# Working Through a Minibinder for the Putative Methyltransferase TdiE

The target is the putative methyltransferase TdiE from *Fusarium*.

Target sequence: MLTEIGAICVGEEYPSAEIIGNDLSAIQPTWHLHPGGWAEYQDFDLLYYSEDGSITDDHHLLKWMKLFIDTARTKLNREPCPGPRLEGWIKHAGFTNVVHRKFRLPLGSWPKDPQLKDIGMCNIAQLLEGLEAFSLKIFCGVLGMPMDEVLVMLAQIRQELYARKYHALFDFHVVYGQKP

Starting binder: SRFFFFYVVGDRLYAYDSKTGKLTLITEDGKAVPVPDSKKRLKKIKKYRKKKKFVQFSSSFFFKFF

Folding the sequences together gives this model.
């Protein structure tokens, strides 16, 4: 991806910023931006919650979430949930006219509204598509967990999601700023 | 595989379904409304964002760690 792009192209993405501490250490590559152009960051926050108390810390999805977040922060020195911090980091990097939008999205087919149900189904598919390879790499490779233990945890998560055990939500963060 | 692309215009989020070509408007309070004439709306959204010279950066869940 070396061409200068004056607008966001459908299906084209830059690598996520590598986030260490309070710095946005790799907004890559801002030299492609025209003065007066806009950099927009989108982040699917993996801090899952519910508004009706239906998801709790006893659910396998939240156990997985907490294990991953702790591993990323303590073993990999990475921020897995940059969304809430992006506005501060983009301002610190010198962008102006910064806007932060937050949208709550469903995980799972639990919504009764047909549009939200379809979006929630797609969000499950996106989460699960690479979850096994990712979890084995991180939990087995970094934490040394037995492979069968990781695979069981993932099966339990799939069971929860497809059985509509809870009304899971997550925040989609969009932050954009103008290059001076 | 099927996926949604997300476009922000002002306070509106548009979810583009790659398989059906349809847009859904998502409000900040979490409601979803189908967008009539999705092809026409998408062209306007892309033209606006191209004129404003937006460069999109996103983190996919797995991209962060590969």
């Amino acid at each position: 991806m070396l061409t200068e792009i004056g607008a966001i192209c459908v299906g084209e993405e830059y690598p996520s910023a590598e986030i260490i501490g309070n710095d946005l250490s790799a907004i890559q590559p801002t030299w492609h931006l025209h003065p007066g152009g806009w950099a927009e960051y989108q982040d699917f926050d993996l801090l899952y919650y519910s508004e009706d108390g239906s998801i709790t810390d006893d659910h396998h999805l939240l156990k997985w979430m907490k294990l991953f977040i702790d591993t990323a922060r303590t073993k990999l020195n990475r921020e897995p949930c940059p969304g809430p911090r992006l506005e501060g980091w983009i301002k610190h990097a010198g962008f102006t006219n910064v806007v932060h939008r937050k949208f709550r999205l469903p995980l799972g087919s639990w919504p009764k509204d047909p549009q939200l149900k379809d979006i929630g189904m797609c969000n499950i598919a996106q989460l699960l598509e690479g979850l096994e390879a990712f979890s084995l790499k991180i939990f087995c490779g970094v934490l040394g967990m037995p492979m069968d233990e990781v695979l069981v945890m993932l099966a339990q998560i799939r069971q929860e999601l497809y059985a509509r055990k809870y009304h899971a939500l997550f925040d989609f963060h969009v932050v954009y700023g103008q290059k001076p | 595989s099927r996926f949604f692309f997300f476009y922000v215009v002002g306070d509106r989020l548009y979810a583009y379904d790659s398989k059906t070509g349809k847009l859904t408007l998502i409000t900040e309070d979490g409601k979803a409304v189908p967008v009539p004439d999705s092809k026409k709306r998408l062209k306007k959204i892309k033209k606006y964002r191209k004129k404003k010279k937006f460069v999109q950066f996103s983190s996919s869940f797995f991209f962060k760690f590969f």

Every pose and every change in binding below is judged by a structure prediction model, and none of it has been measured in the lab.

## 1. G30F

Gly30 sits on the binder's strand 4, where it only grazes the target's Arg104 and Leu116. This swap puts a large aromatic ring where there was no side chain at all. Would you expect G30F to loosen this binder's hold on the target?

Yes, the model expects it to loosen, and by a large margin. It no longer settles on a pose it trusts, so there are no new contacts to read and nothing that explains the loss. The running best stays the starting design.

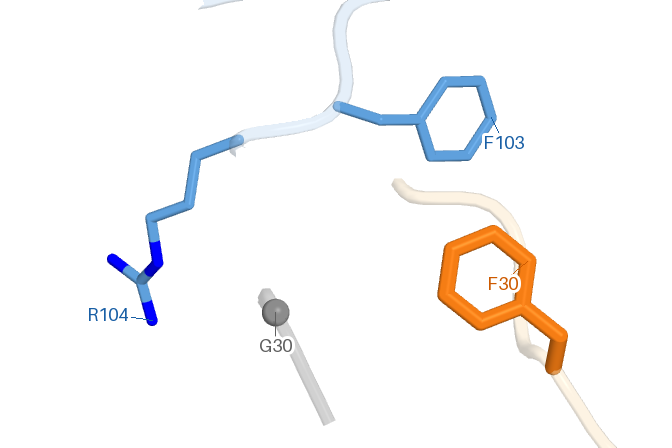
G30F, with the variant laid onto the earlier design's pose: old side chain gray, new one orange, and the target's Phe103 and Arg104 blue. The close-ups each come from a single predicted structure, whose polar contacts are dashed; the text counts only contacts that most of the models share.

## 2. R49Y

Arg49, on the binder's helix 1, forms a salt bridge with the target's Glu40. The swap gives up that positive charge for a ring with a hydroxyl. Should R49Y be considered a gain-of-binding variant?

Yes, it is predicted to gain binding over the running best. Tyr49 hydrogen-bonds to Glu40 and also rests against it. The pose shifts, and some contacts go, including Phe5 with the target's Val10 and Lys53 with its His34. A likely reason for the gain is that tyrosine still offers Glu40 a polar partner while adding ring contact. R49Y is carried forward.

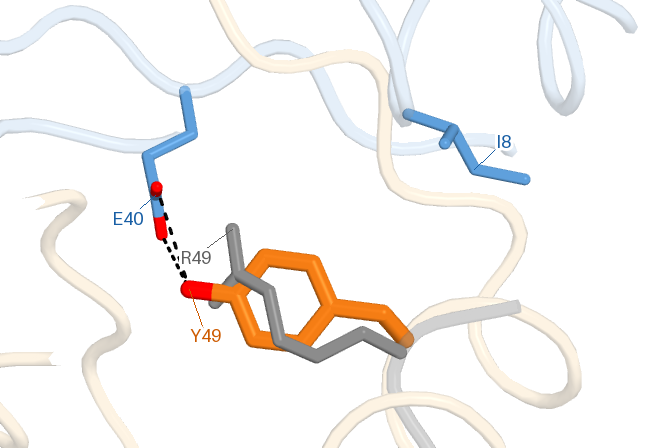
R49Y beside the target's Ile8 and Glu40.

## 3. V8L and F57Y

Two swaps arrive together. Val8, on the binder's strand 1, touches the target's Val174. Phe57, on strand 5, lies against Ala39 and Tyr41 and pairs through its backbone with Glu40 and Gln42. When comparing with the running best, could you kindly tell me if the V8L and F57Y version has improved binding to the target?

Yes, predicted binding has improved. Leu8 reaches Arg101, Phe103, Val174 and Tyr176. Tyr57 keeps its earlier contacts, meets Gln28 and adds a hydrogen bond to His32. Leucine's greater reach and tyrosine's hydroxyl could each help, but the two are never separated, so neither gets the credit alone. Both are carried forward.

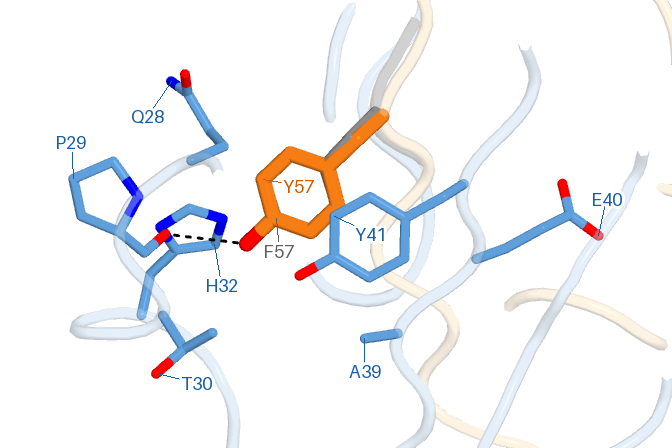
F57Y, with the target's Gln28, Pro29, Thr30, His32, Ala39, Glu40 and Tyr41.

## 4. Q56I and F63R

Gln56, on the binder's strand 5, hydrogen-bonds to the target's Glu40. Phe63, on helix 2, just brushes Ser16. Tell me what Q56I and F63R together do to affinity for the target.

They leave predicted affinity about where it was. Ile56 loses the hydrogen bond and leans on Gln42 instead, while Arg63 does little more than graze Thr3. The pose shifts, and the binder's Phe61 trades Phe68 and Phe134 for Phe44 and Leu127. Gains and losses may simply offset each other. The running best is unchanged.

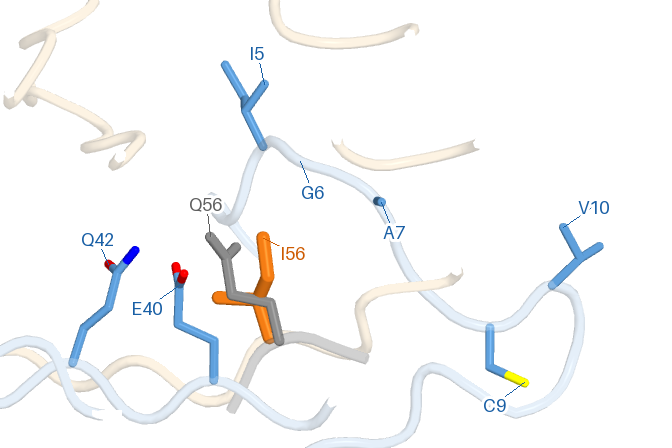
Q56I, with the target's Ile5, Gly6, Ala7, Cys9, Val10, Glu40 and Gln42.

## 5. K64D

Lys64, on the binder's helix 2, forms a salt bridge with the target's Asp43. The swap reverses its charge. Would you expect K64D to loosen this binder's hold on the target?

No, the predicted hold is about the same. Asp64 turns to Glu4 and Ile5, and its side chain hydrogen-bonds to the backbone of Ile5. The salt bridge is gone at no visible cost, which suggests that it contributes little here. The running best stands.

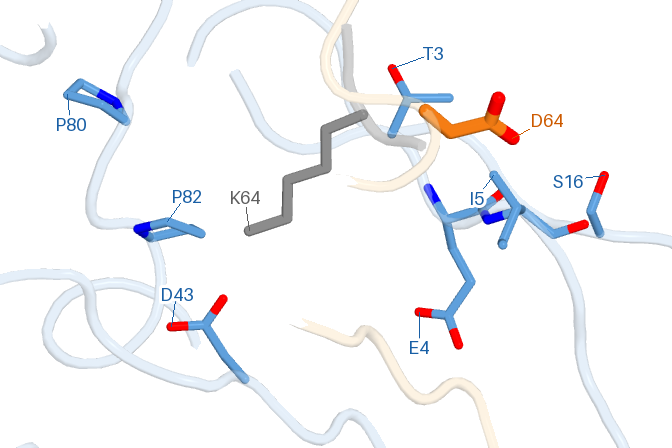
K64D, with the target's Thr3, Glu4, Ile5, Ser16, Asp43, Pro80 and Pro82.

## 6. D11W

Asp11 lies in a binder loop, just within reach of the target's Arg101 and Phe103. The swap replaces a small acid with the largest aromatic side chain. Should D11W be considered a gain-of-binding variant?

No, it is predicted to lose binding against the running best. Trp11 does lie against Arg101, but the pose shifts, and the binder's Phe54 gives up its side-chain contacts with Trp38 and Glu40. One plausible reason is that a negative charge suits the neighborhood of Arg101 better than a bulky neutral ring. The swap is dropped.

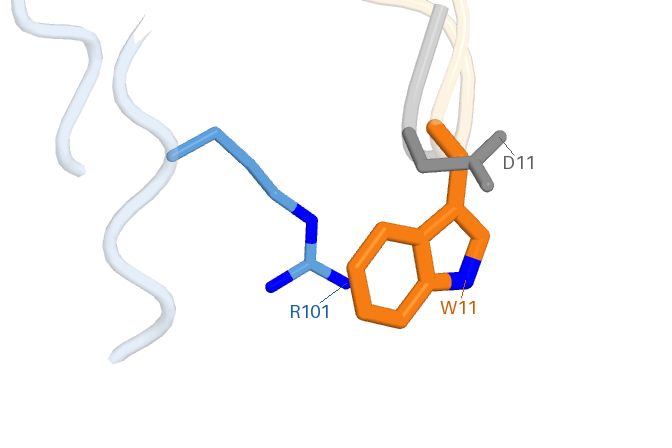
D11W beside the target's Arg101.

## 7. F5M

Phe5, on the binder's strand 1, has no lasting contact with the target in the running best. When comparing with the running best, could you kindly tell me if the F5M version has improved binding to the target?

No, predicted binding is on a par. Met5 finds Ile8, and small changes follow nearby: the binder's Arg2 loses a backbone hydrogen bond to Gln126 but now touches Asp118. Both side chains are nonpolar, and the old one had little contact to lose. The running best stays.

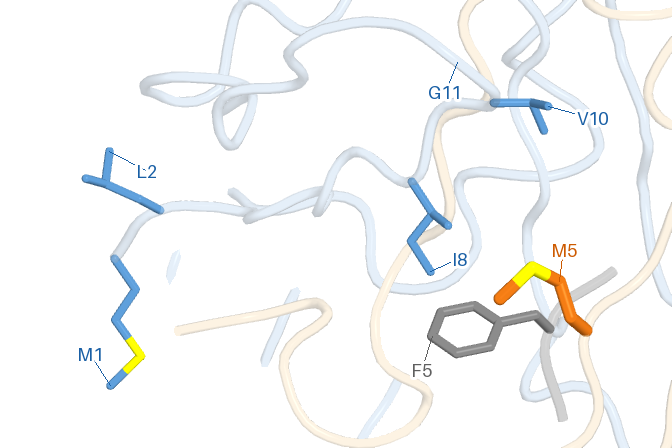
F5M, with the target's Met1, Leu2, Ile8, Val10 and Gly11.

## 8. K64N

Lys64 is back in place, with its salt bridge to the target's Asp43. This time the replacement is polar but uncharged. Tell me what K64N does to affinity for the target.

It leaves predicted affinity about the same. Asn64 merely skims Ile20 and Arg78. With K64D giving a similar result, the simplest reading is that neither the positive charge nor its salt bridge matters much at this position. The running best holds.

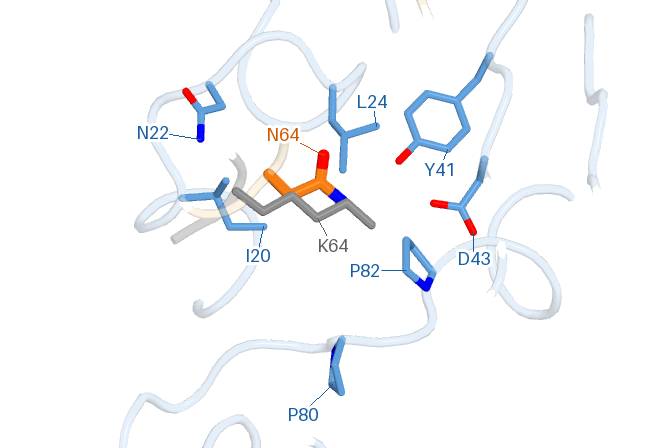
K64N, with the target's Ile20, Asn22, Leu24, Tyr41, Asp43, Pro80 and Pro82.

## 9. F5L

Phe5 returns for a second look, still without a lasting partner on the target. Would you expect F5L to loosen this binder's hold on the target?

No, the hold is predicted to be about the same. Leu5 has no lasting partner either, although the pose shifts a little. Like F5M, this swap keeps the position nonpolar, and the model seems indifferent to the shape of the side chain. Nothing is carried forward.

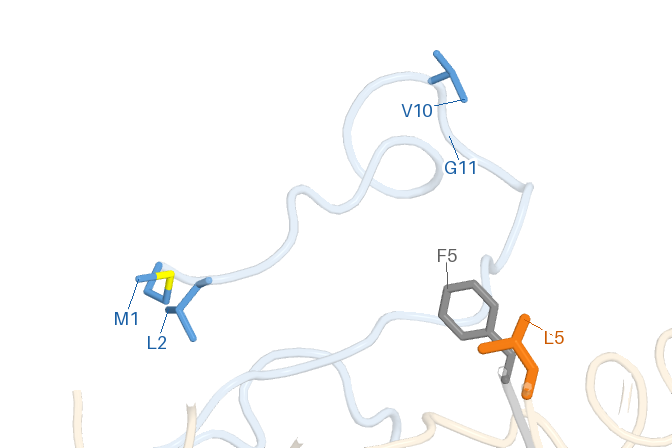
F5L, with the target's Met1, Leu2, Val10 and Gly11.

## 10. K52I and F54W

Lys52, on the binder's helix 1, lies along the target's Trp38. Phe54, on strand 5, touches Trp38, Glu40 and Tyr176. Should K52I with F54W be considered a gain-of-binding variant?

No, binding is predicted to be about neutral. Ile52 all but leaves Trp38. Trp54 moves to Gln28, Thr30, Ala39 and Tyr41, and it takes over the backbone pairing with Trp38 and Glu40 that the binder's Val55 had. One set of contacts replaces another, which may be why the total barely moves. The running best remains.

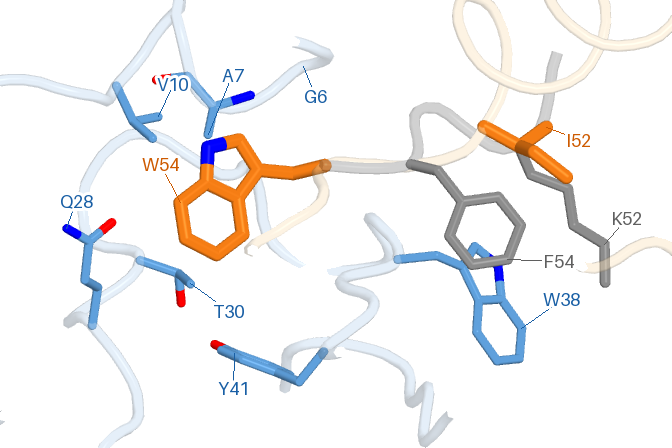
F54W and K52I, with the target's Gly6, Ala7, Val10, Gln28, Thr30, Trp38 and Tyr41.

## 11. F61I

Phe61, on the binder's helix 2, meets the target's Leu46, Trp64, Phe68 and Phe134. The swap keeps it nonpolar but takes away the ring. When comparing with the running best, could you kindly tell me if the F61I version has improved binding to the target?

No, predicted binding is on a par. Ile61 keeps only Leu46. Losing three of four partners without a penalty suggests that these contacts carry little weight in the prediction. The running best stays.

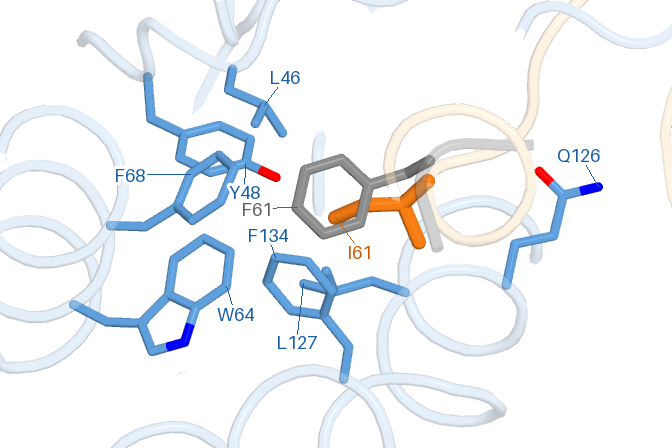
F61I, with the target's Leu46, Tyr48, Trp64, Phe68, Gln126, Leu127 and Phe134.

## 12. G30F

The swap from the first step returns, now on a binder that carries Tyr49, Leu8 and Tyr57. Gly30 still only grazes the target's Arg104 and Leu116. Tell me what G30F does to affinity for the target.

This time it raises predicted affinity. Phe30 settles against Arg104, Pro106, Trp110, Leu116 and Leu169, a largely nonpolar group that an aromatic ring should suit. Why the same swap fails on the starting design isn't clear from the contacts; the surrounding changes may matter, but no step shows which. G30F is carried forward.

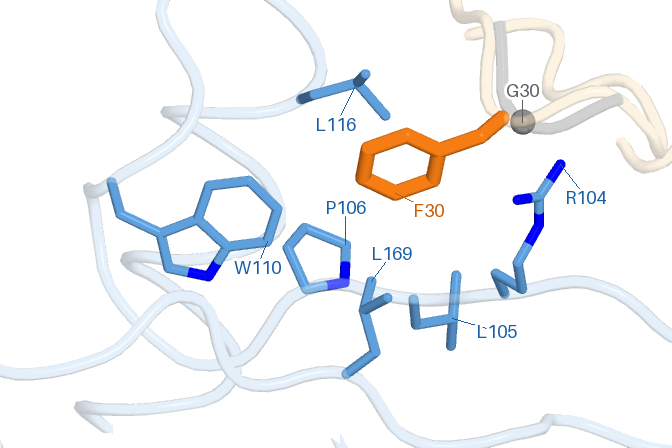
G30F, with the target's Arg104, Leu105, Pro106, Trp110, Leu116 and Leu169.

## 13. F5M and L8K

Phe5 now touches the target's Ile5, and Leu8 covers Arg101, Phe103, Val174 and Tyr176. Would you expect F5M and L8K together to loosen this binder's hold on the target?

Yes, the hold is predicted to loosen greatly. Met5 has no lasting partner, Lys8 keeps only Val174, and the binder's Tyr49 loses Glu40 altogether. F5M is neutral alone on an earlier running best, so suspicion falls on L8K, though the pair isn't separated here. A likely reason is that lysine brings a positive charge close to Arg101 and into a mostly nonpolar patch. Both swaps are dropped.

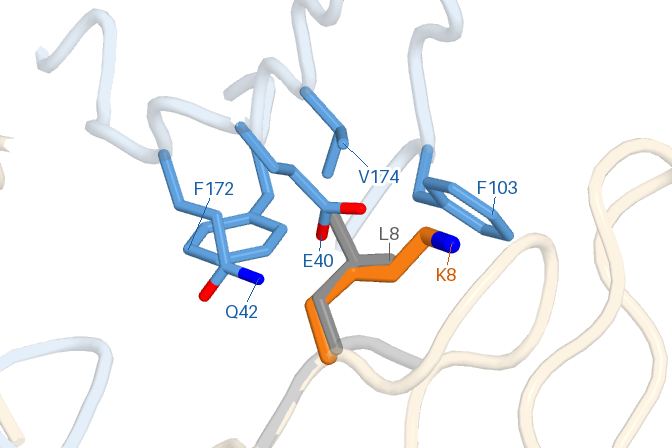
L8K, with the old binder laid onto the new pose, and the target's Glu40, Gln42, Phe103, Phe172 and Val174.

## 14. F30Y

Phe30 lies against the target's Arg104, Pro106, Trp110, Leu116 and Leu169. The swap adds a hydroxyl to the ring. Should F30Y be considered a gain-of-binding variant?

No, binding is predicted to be about neutral. Tyr30 keeps every one of those partners except Pro106, and the backbone hydrogen bond from the binder's Glu28 to Arg104 disappears. The aromatic ring, common to both residues, probably does most of the work. The running best stands.

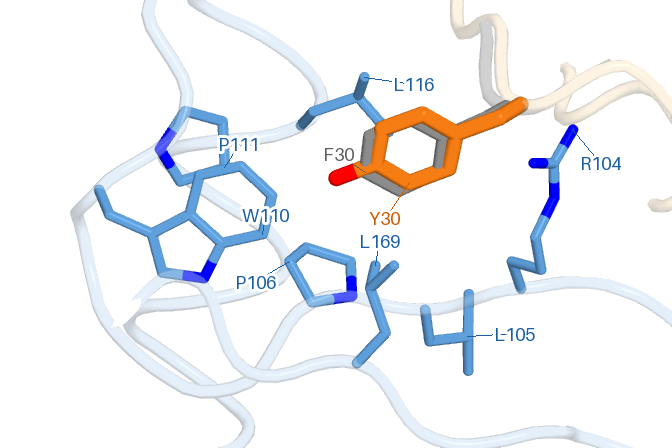
F30Y, with the target's Arg104, Leu105, Pro106, Trp110, Pro111, Leu116 and Leu169.

## 15. F62A

Phe62, on the binder's helix 2, touches the target's Trp64, Leu127 and Phe134. The swap trims it to a single methyl group. When comparing with the running best, could you kindly tell me if the F62A version has improved binding to the target?

No, predicted binding is on a par. Ala62 has no lasting contact, and the pose shifts. The lost contacts alone would suggest a penalty, so they don't explain this result. The running best is unchanged.

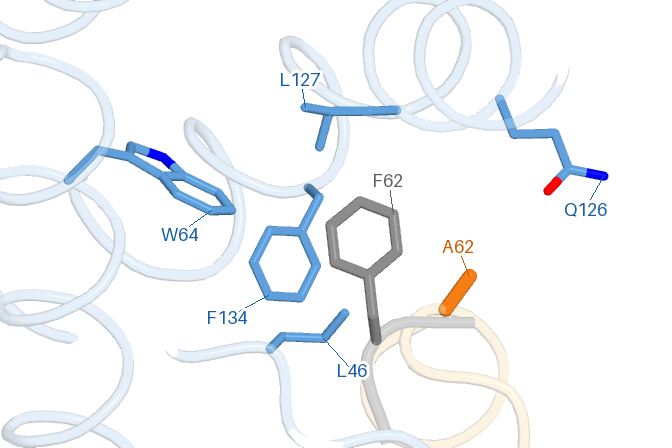
F62A, with the target's Leu46, Trp64, Gln126, Leu127 and Phe134.

## 16. F61K

Phe61 now has one partner on the target, Phe68. The swap trades its ring for a charged chain. Tell me what F61K does to affinity for the target.

It leaves predicted affinity about the same. Lys61 holds on to nothing lasting. Together with F61I, this suggests that the model asks little of position 61, whether the side chain is aromatic, aliphatic or charged. The running best stays.

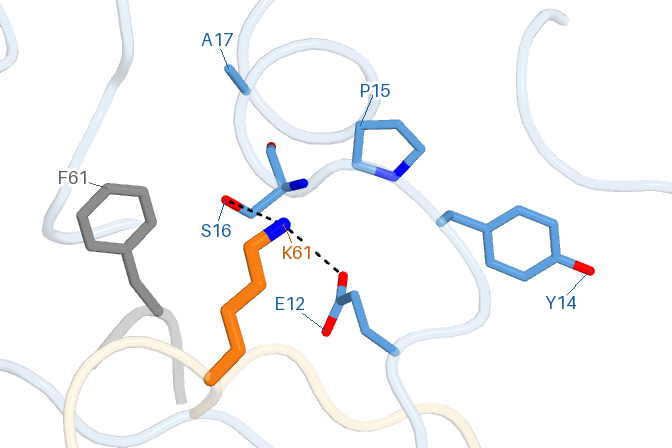
F61K, with the old binder laid onto the new pose, and the target's Glu12, Tyr14, Pro15, Ser16 and Ala17.

## 17. F3Y

Phe3, in the binder's first loop, lightly meets the target's Cys122 and Gln126. Would you expect F3Y to loosen this binder's hold on the target?

No, the predicted hold is about the same. Tyr3 meets the same two residues just as lightly, so the added hydroxyl has little to act on. The swap isn't carried forward.

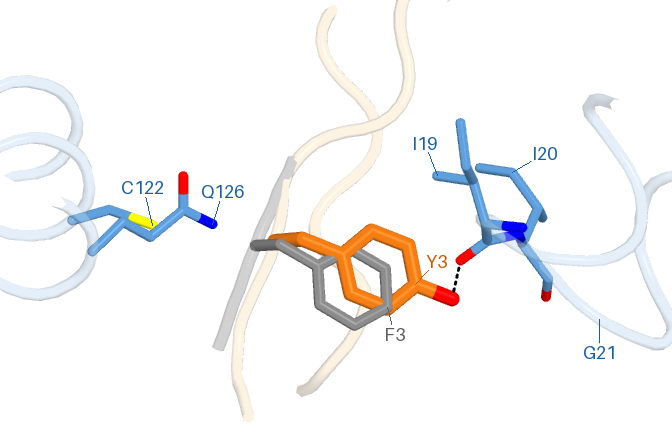
F3Y, with the target's Ile19, Ile20, Gly21, Cys122 and Gln126.

## The design that comes out ahead

The best design is the one from step 12, which carries R49Y, V8L, F57Y and G30F. It is predicted to bind far better than the start.

Final binder: SRFFFFYLVGDRLYAYDSKTGKLTLITEDFKAVPVPDSKKRLKKIKKYYKKKKFVQYSSSFFFKFF

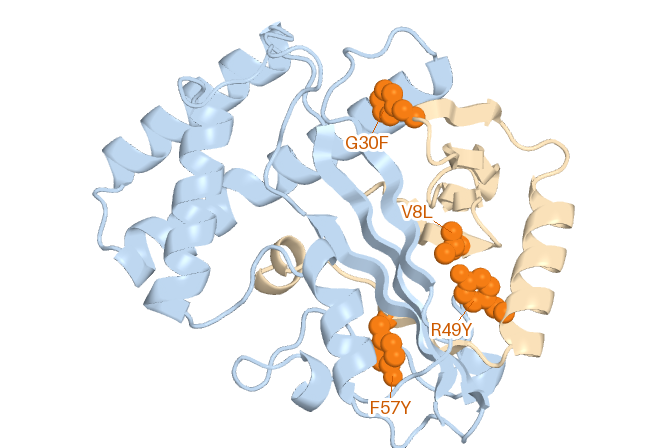
The whole final complex, with the target pale blue, the binder pale orange, and the side chains that differ from the start as orange spheres.

## What this target wants from a binder

The predictions favor an aromatic side chain at position 30, against the target's Arg104, Trp110, Leu116 and Leu169. Phenylalanine and tyrosine do about equally well there, but only on the improved binder; phenylalanine fails on the starting one. At position 49, they favor tyrosine over arginine beside Glu40.

At position 8, a nonpolar side chain looks best for the patch around Phe103, Val174 and Tyr176. Leucine arrives with F57Y, so its own share is unknown, and the case against lysine is strong but shared with F5M. Position 57 pairs with Glu40 and Gln42 through its backbone, and tyrosine there can also reach polar neighbors.

Tryptophan at position 11, near Arg101, is best avoided. Positions 5, 61, 62 and 64 tolerate the single swaps tried, so they offer room to change the binder for other reasons. The broader lesson is that a new contact is not a gain in itself, as D11W shows, and that a swap that fails on one design can be worth trying again on a better one.